# Designing a minibinder against a LysR-like regulator

The target is a putative LysR-like transcriptional regulator from Gammaproteobacteria, possibly a single domain of it: MMKIEPSILPSLAWFALIVRAGSFSRAASEMGITRAALSQNLKSLEERLNTKLIYRTTRNMSLTEEGQRLYEVLVSALGQIDDALKDVGDTQLEPTGLLRINSSRVG

The starting binder has 66 residues: SSKDKKIAAAARRLTTNLIEYLLLRYLENNGEAEDEKERREIERQIRYAEKNLEKAVKAYLKALKN

Predicted starting complex, target first:
């Protein structure tokens, strides 16, 4: 059995939600998990990336420079995907990551 | 500057890898692969995209730190 690392995408999504909410408590409430669990997941992400993304003080949180720049890229990419899916909804699905799709059923 | 160009290139690569990964996941969950060979190819591409996504995130952050 080859070593399989879990996908990083859920952790990136959690990071983006923390930033959008502006607080761990609000983000955790929106996600339906404890603040402690959310904080632990962010810490694990930062360790995996060897990069601090969020500074926490006793009163506030703020983004590091790296955190702000990463957040901007994530938001941009998700926006491009959202736009692409709206276009698919108006027309036939257009494969961009696959070379061939049978269109008998479409979708 | 040269540093700014490196950061922009890394950001573009990260964006591309993220988009590719999410679209592959969409196709896996909502696509209609015609046969088992096509399904395995999609799964193979997803595993490759996952590795590339993490590499792209790390490369982008490294470019920012320099």
């Amino acid at each position: 059995m080859m070593k399989i690392e879990p996908s990083i995408l859920p952790s990136l999504a959690w990071f983006a939600l923390i930033v959008r909410a502006g607080s761990f408590s609000r983000a955790a409430s929106e996600m339906g998990i404890t603040r402690a669990a959310l904080s632990q997941n962010l810490k694990s992400l930062e360790e995996r990336l060897n990069t601090k993304l969020i500074y926490r003080t006793t009163r506030n949180m703020s983004l590091t420079e790296e955190g702000q720049r990463l957040y901007e890229v994530l938001v941009s990419a998700l926006g491009q995907i959202d736009d692409a899916l709206k276009d698919v909804g108006d027309t036939q699905l257009e494969p961009t990551g696959l070379l061939r799709i049978n269109s008998s059923r479409v979708g | 500057s040269s540093k700014d160009k490196k950061i922009a290139a890394a950001a573009r690569r990260l964006t591309t890898n993220l988009i590719e990964y999410l679209l592959l996941r969409y196709l896996e969950n909502n696509g209609e692969a015609e046969d088992e060979k096509e399904r395995r190819e999609i799964e193979r591409q997803i595993r490759y995209a996952e590795k590339n996504l993490e590499k792209a995130v790390k490369a982008y952050l490294k470019a920012l730190k320099n």

The site is mostly helical and largely hydrophobic. The binder's first helix lies along target Val73, Leu74, Ala77, Ile81 and Leu85, while its second covers target Ile8 and Leu49 and reaches the polar Arg48, Thr51, Glu66 and Arg69. Every structure and outcome here is a computational prediction, not a laboratory measurement.

Replacements are always in the binder, and each variant is compared with the parent sequence, the best design up to that point.

## L22W/V57M/Y60W

Is predicted binding diminished in the L22W/V57M/Y60W variant?

Result: Yes, greatly, and the parent sequence stays.

In the parent, binder Leu22 touches target Leu9 and Ile81, binder Val57 meets target Leu49, and binder Tyr60 rests on target Arg69 and Val73. The variant has no reliable pose. Enlarging three interface residues together may crowd the fit.

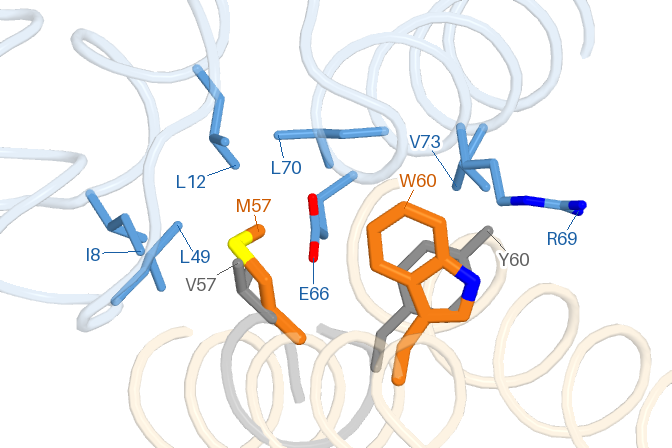
Y60W and V57M near target Leu49, Arg69 and Val73, with old side chains gray, new ones orange and target residues blue. The close-ups each come from a single predicted structure, whose polar contacts are dashed; only those that persist from model to model count as bonds in the text.

## T15K/Y26H/N29R

Would T15K/Y26H/N29R be expected to raise or lower binding?

Result: Raise it, most likely. All three replacements are carried forward.

Binder Thr15 touches just target Ala77. The longer Lys15 also lies against target Ser76 and Gln80 and hydrogen-bonds to Ser76. Binder His26 only grazes target Leu85, where Tyr26 packed, and position 29 makes no lasting contact either way. Lysine's reach is a plausible explanation, though it is not tested alone.

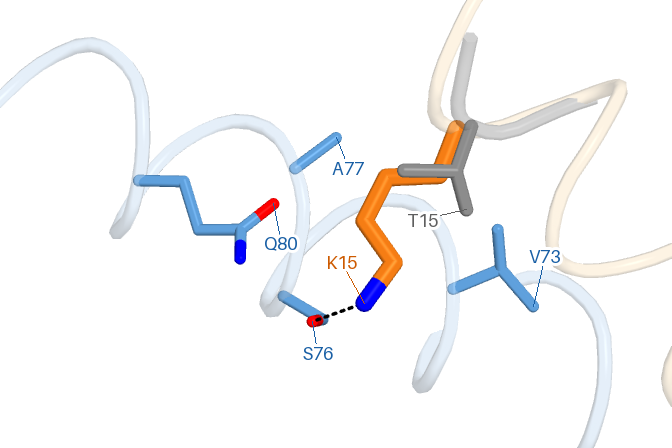
T15K beside target Ser76, Ala77 and Gln80.

## Y48F/L61Y

Would you expect Y48F/L61Y to help this binder engage the target?

Result: No, it should hinder engagement severely. The parent is kept.

Binder Tyr48 has no regular target contact, whereas binder Leu61 sits among target Leu49, Thr51 and Glu66. The variant cannot be placed with confidence, perhaps because that space suits leucine better than a polar ring.

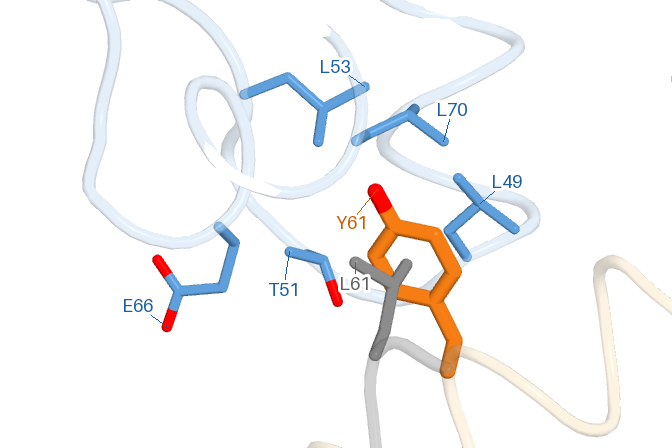
L61Y among target Leu49, Thr51 and Glu66.

## L27G/E50L/L64A

For predicted binding, is L27G/E50L/L64A an upgrade or a downgrade?

Result: A steep downgrade, so it is dropped.

In the parent, binder Glu50 touches target Ser7, and binder Leu64 lies against target Glu66 and Arg69. No dependable pose remains. Alanine offers less packing surface, and although binder Leu27 has no stable target contact, glycine there could loosen the helix.

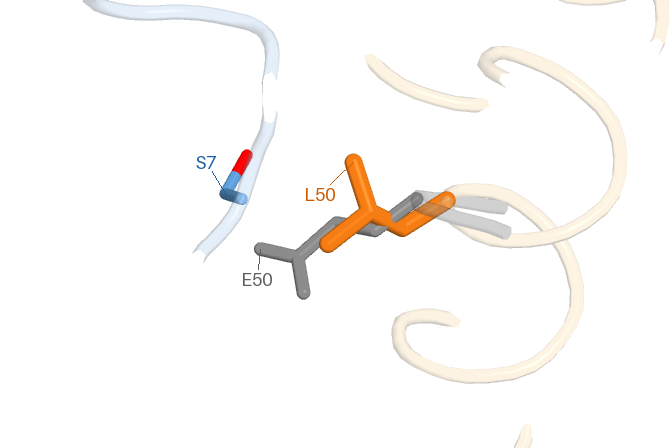
E50L near target Ser7, with the variant laid onto the parent's pose.

## A49E/Y60Q

Is A49E/Y60Q worth synthesizing if my goal is tighter predicted binding?

Result: No, it is expected to bind far worse. The parent stays.

Binder Ala49 makes no consistent target contact. Binder Tyr60 covers target Arg69 and Val73 and hydrogen-bonds to the Arg69 backbone. The variant's placement is uncertain. With tryptophan also appearing in an unsuccessful variant, tyrosine's particular ring size and hydroxyl may matter here.

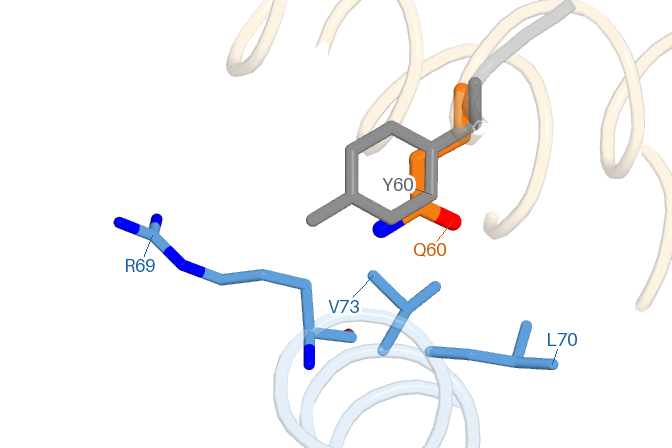
Y60Q beside target Arg69, Leu70 and Val73.

## I7W/L14M/I19Y

What does I7W/L14M/I19Y do to predicted binding?

Result: It weakens it sharply and is set aside.

In the parent, binder Ile7 brushes target Arg69, binder Leu14 touches target Val73, and binder Ile19 meets target Ala77, Gln80 and Ile81. No convincing complex emerges. Two large new rings could hold the helices apart, but the cause is unresolved.

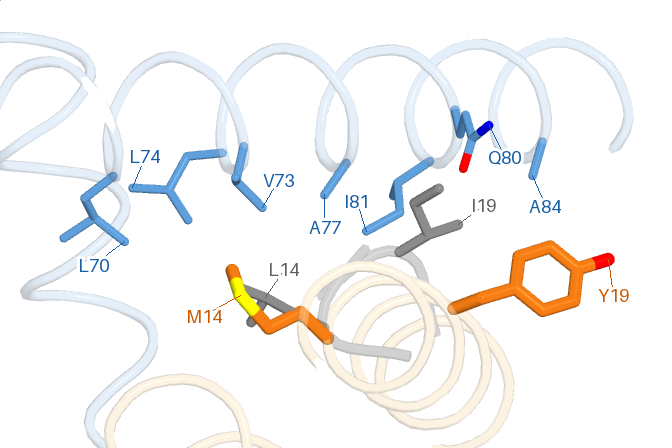
I19Y and L14M facing target Val73, Ala77, Gln80 and Ile81.

## L14V/L23F/L61H

Is predicted binding diminished in the L14V/L23F/L61H variant?

Result: Yes, substantially. The parent remains.

The variant has no trustworthy pose. Valine shortens the binder side chain that reaches target Val73, while binder Leu23 has no persistent contact to lose. Histidine, like tyrosine earlier, puts a polar ring where binder Leu61 meets target Leu49, Thr51 and Glu66, again suggesting a preference for leucine.

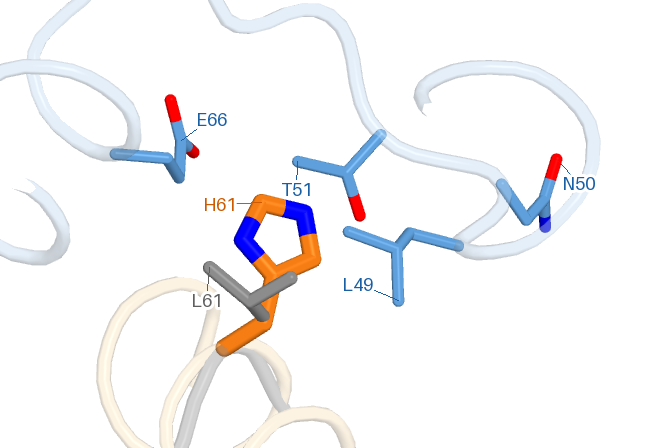
L61H near target Leu49, Thr51 and Glu66, superimposed on the parent's pose.

## A49D/E50H/E54D

Would A49D/E50H/E54D be expected to raise or lower binding?

Result: Lower it, most likely. It is not kept.

Binder position 49 stays off the target, and His50 touches target Ser7 as Glu50 did. Binder Asp54 keeps the salt bridge to target Arg48 and no longer sits close to the like charge of target Glu5, but loses Glu54's packing against target Ile8 and Arg48. That packing may outweigh the electrostatic relief; aspartate also tends to destabilize helices.

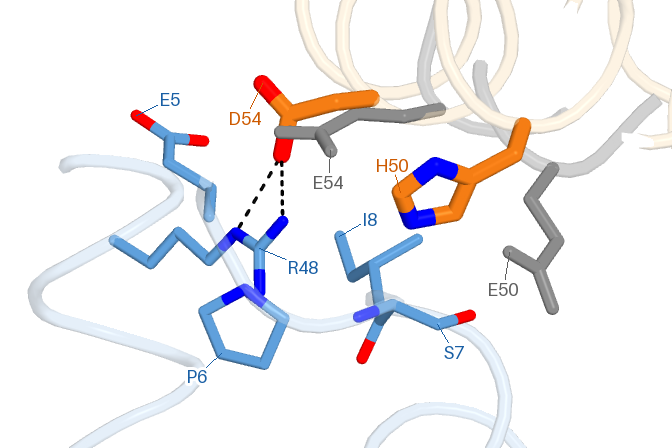
E50H and E54D near target Glu5, Ser7, Ile8 and Arg48.

## L14F

Would you expect L14F to help this binder engage the target?

Result: Yes, it should help. Phe14 joins the parent sequence.

Binder Leu14 touches only target Val73, while Phe14 also reaches target Leu70. The pose shifts, bringing binder Lys15 against target Val73 and moving binder Glu50 off target Ser7. This single replacement earns the credit, probably because its ring covers more of the hydrophobic patch.

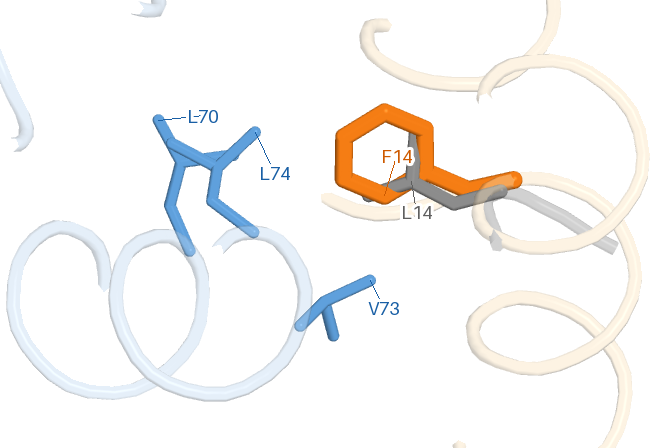
L14F against target Leu70, Val73 and Leu74.

## K58F

For predicted binding, is K58F an upgrade or a downgrade?

Result: A large downgrade. Lys58 stays.

Binder Lys58 skims target Arg48 and Leu49. Phe58 packs against Leu49, but the pose moves and binder Glu54 loses its packing with target Arg48. These small changes hardly explain so large a drop; the ring may fit poorly in this parent's arrangement.

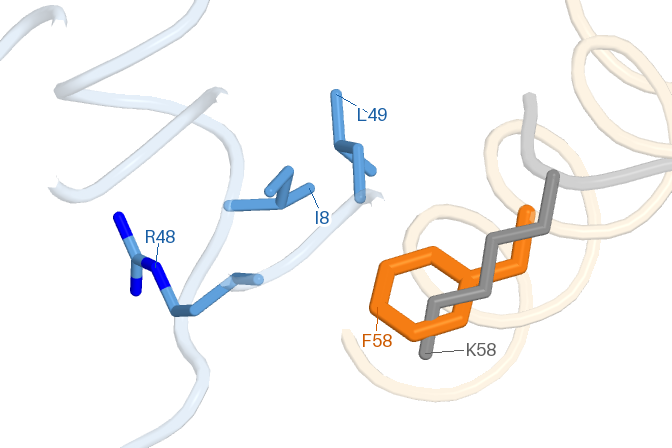
K58F near target Ile8, Arg48 and Leu49.

## I19V/E28L/V57L

Is I19V/E28L/V57L worth synthesizing if my goal is tighter predicted binding?

Result: Yes, it is predicted to bind better and becomes the parent.

Binder Val19 keeps target Ala77 and Gln80 but gives up Ile81, and position 28 stays off the target. Binder Leu57 adds target Leu12 to the existing Leu49 contact. Elsewhere, binder Phe14 gains target Leu74, binder Glu50 hydrogen-bonds to target Ser7, and binder Leu53 leaves target Ile8. Trimming one helix's side chain while lengthening the other's may seat the pair better.

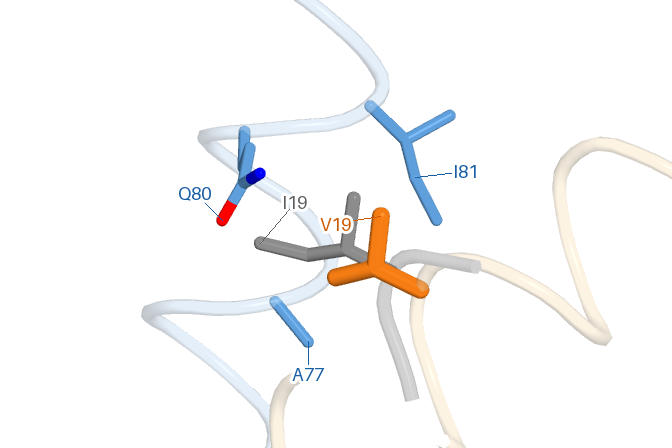
I19V facing target Ala77, Gln80 and Ile81.

## D4E/R25V/L64I

What does D4E/R25V/L64I do to predicted binding?

Result: It strengthens it, and all three replacements are retained.

Binder Asp4 has no lasting contact, but the longer Glu4 forms a salt bridge with target Arg69. Binder Ile64 adds target Glu65 to Glu66 and Arg69, while position 25 remains uninvolved. As the pose shifts, binder Tyr60 regains its hydrogen bond to the target Arg69 backbone, and binder Glu50 loses its packing against target Ser7. Fuller engagement around Arg69 may explain the gain.

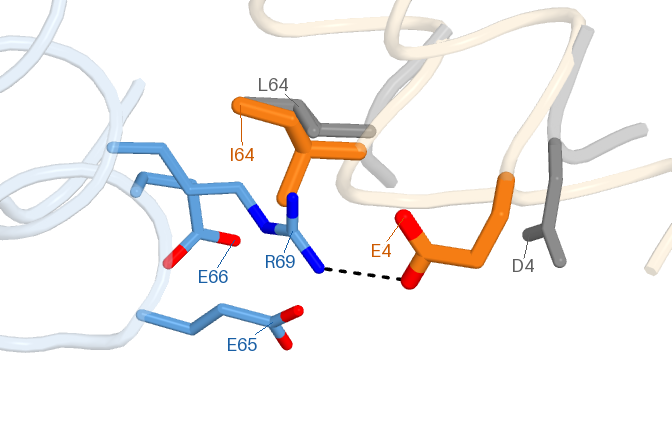
L64I and D4E around target Glu65, Glu66 and Arg69.

## F14R/L18I/E38A

Is predicted binding diminished in the F14R/L18I/E38A variant?

Result: Yes, drastically. The parent is unchanged.

Binder Phe14 covers target Leu70, Val73 and Leu74, binder Leu18 meets target Leu74 and Ala77, and binder Glu38 makes no regular contact. The variant finds no reliable pose. Putting a charge into that hydrophobic patch is the likeliest problem, though the other replacements may contribute.

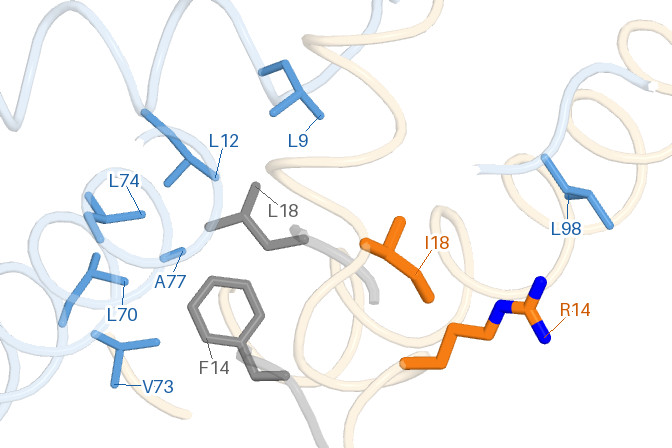
L18I and F14R near target Leu70, Val73, Leu74 and Ala77, overlaid on the parent's pose.

## H26S/E54Y/K58S

Would H26S/E54Y/K58S be expected to raise or lower binding?

Result: Most likely lower it a great deal, so it is discarded.

Binder Ser26 loses target Leu85, and binder Ser58 scarcely reaches target Leu49. Binder Tyr54 trades the target Arg48 salt bridge and packing on Ile8 and Arg48 for a bond to the Arg48 backbone and contact with Leu49. In the shifted pose, binder Leu22 replaces Leu53 against target Leu9, and binder Glu50 gains contacts with target Ser7 and Ile8. These gains apparently cannot offset the lost coverage.

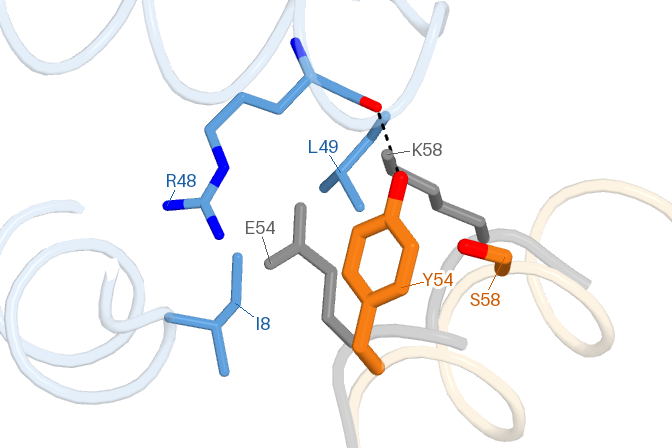
E54Y and K58S near target Ile8, Arg48 and Leu49.

## L53A/K58F

Would you expect L53A/K58F to help this binder engage the target?

Result: Yes, it should help, and both replacements are carried forward.

Binder Ala53 still touches target Leu9, and binder Glu50 and Glu54 now join it there. Binder Phe58 spans target Ile8 and Leu49, where Lys58 met only Leu49. Binder Glu54 loses its salt bridge, binder Lys15 leaves target Val73, and binder Leu18 leaves target Leu74.

K58F alone was unfavorable earlier. The smaller residue at 53 may let the helix settle so the ring fits, but the parent has also changed in between.

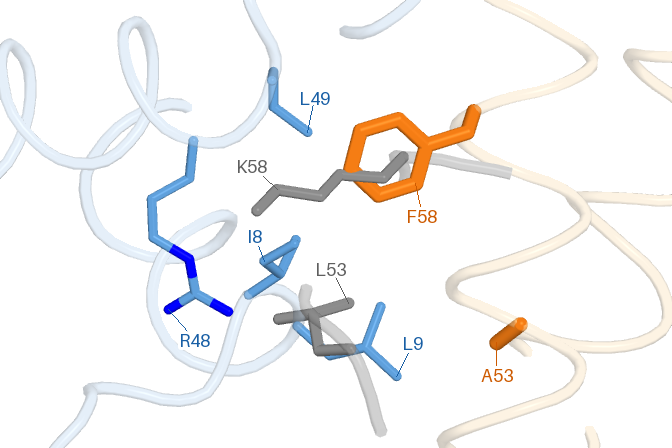
K58F and L53A near target Ile8, Leu9 and Leu49.

## A53S

For predicted binding, is A53S an upgrade or a downgrade?

Result: Neither; it is a sideways move, and Ala53 stays.

Binder Ser53 touches target Leu9 just as alanine does, suggesting that either small side chain fits. The pose shifts and binder Leu27 and Ile42 reach target Ile101, with no evident benefit.

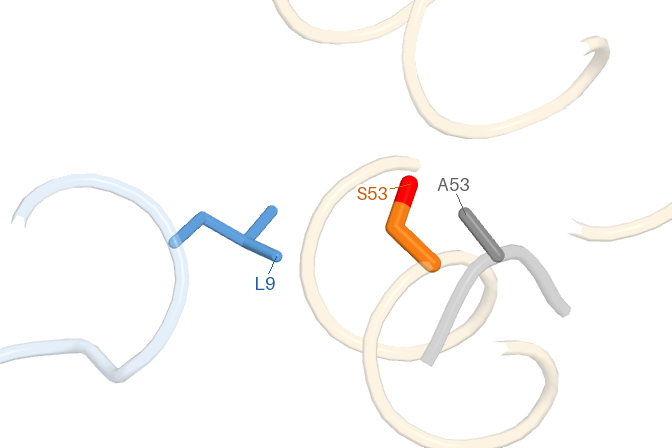
A53S beside target Leu9.

## A11L/K15H/L18M

Is A11L/K15H/L18M worth synthesizing if my goal is tighter predicted binding?

Result: No, it is expected to bind much worse. The parent is retained.

In the parent, binder Ala11 grazes target Val73, binder Leu18 touches target Ala77, and binder Lys15 hydrogen-bonds to target Ser76 and Gln80. The variant cannot be confidently positioned. Histidine may lack lysine's reach, or leucine at 11 may crowd the interface.

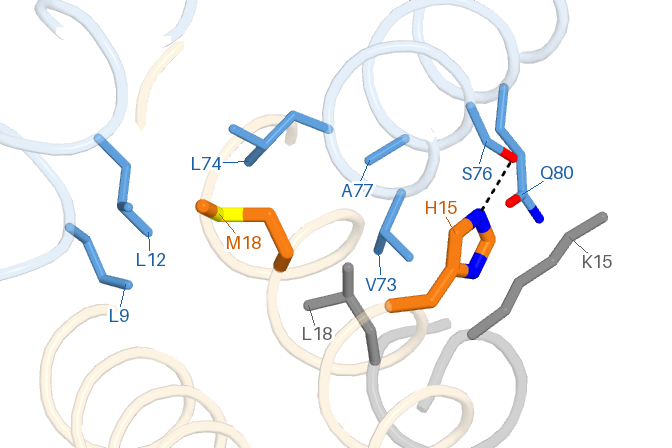
K15H and L18M near target Leu74, Ser76, Ala77 and Gln80.

## What the target wants from a binder

The best design overall is the L53A/K58F variant, with a confidently modelled interface and far better predicted binding than the start: SSKEKKIAAAARRFKTNLVEYLLLVHLLRNGEAEDEKERREIERQIRYAEKNAEKALFAYLKAIKN

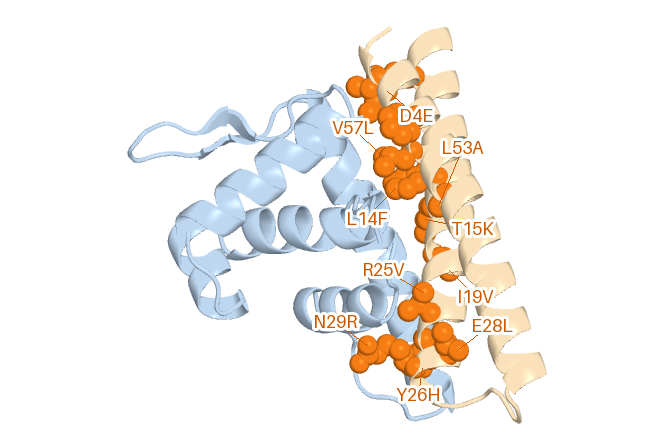
The final complex, with the target pale blue, the binder pale orange and side chains that differ from the start as orange spheres.

On the binder's first helix, the predictions favor an aromatic Phe14 over target Leu70, Val73 and Leu74, the clearest isolated gain. Aliphatic residues at binder positions 18, 19, 22 and 23 continue the surface along target Ala77 and Ile81. Long polar side chains suit the edges: binder Lys15 for target Ser76 and Gln80, and binder Glu4 for target Arg69.

On the second helix, they favor binder Leu57 and Leu61 around target Leu49, with Phe58 joining them in the design that has a small residue at 53 against target Leu9. Binder Tyr60 and Ile64 cover target Arg69, binder Glu50 bonds to target Ser7, binder Glu54 lies against target Ile8 and Leu9, and binder Lys65 bonds to target Asn50 and Thr51.

The predictions argue against a charge at binder position 14, polar rings at 61, replacing Tyr60, and enlarging several interface residues at once, although these cautions all come from combined replacements. Phe58 should not be assumed to transfer between designs, since its predicted value depends on the surrounding sequence.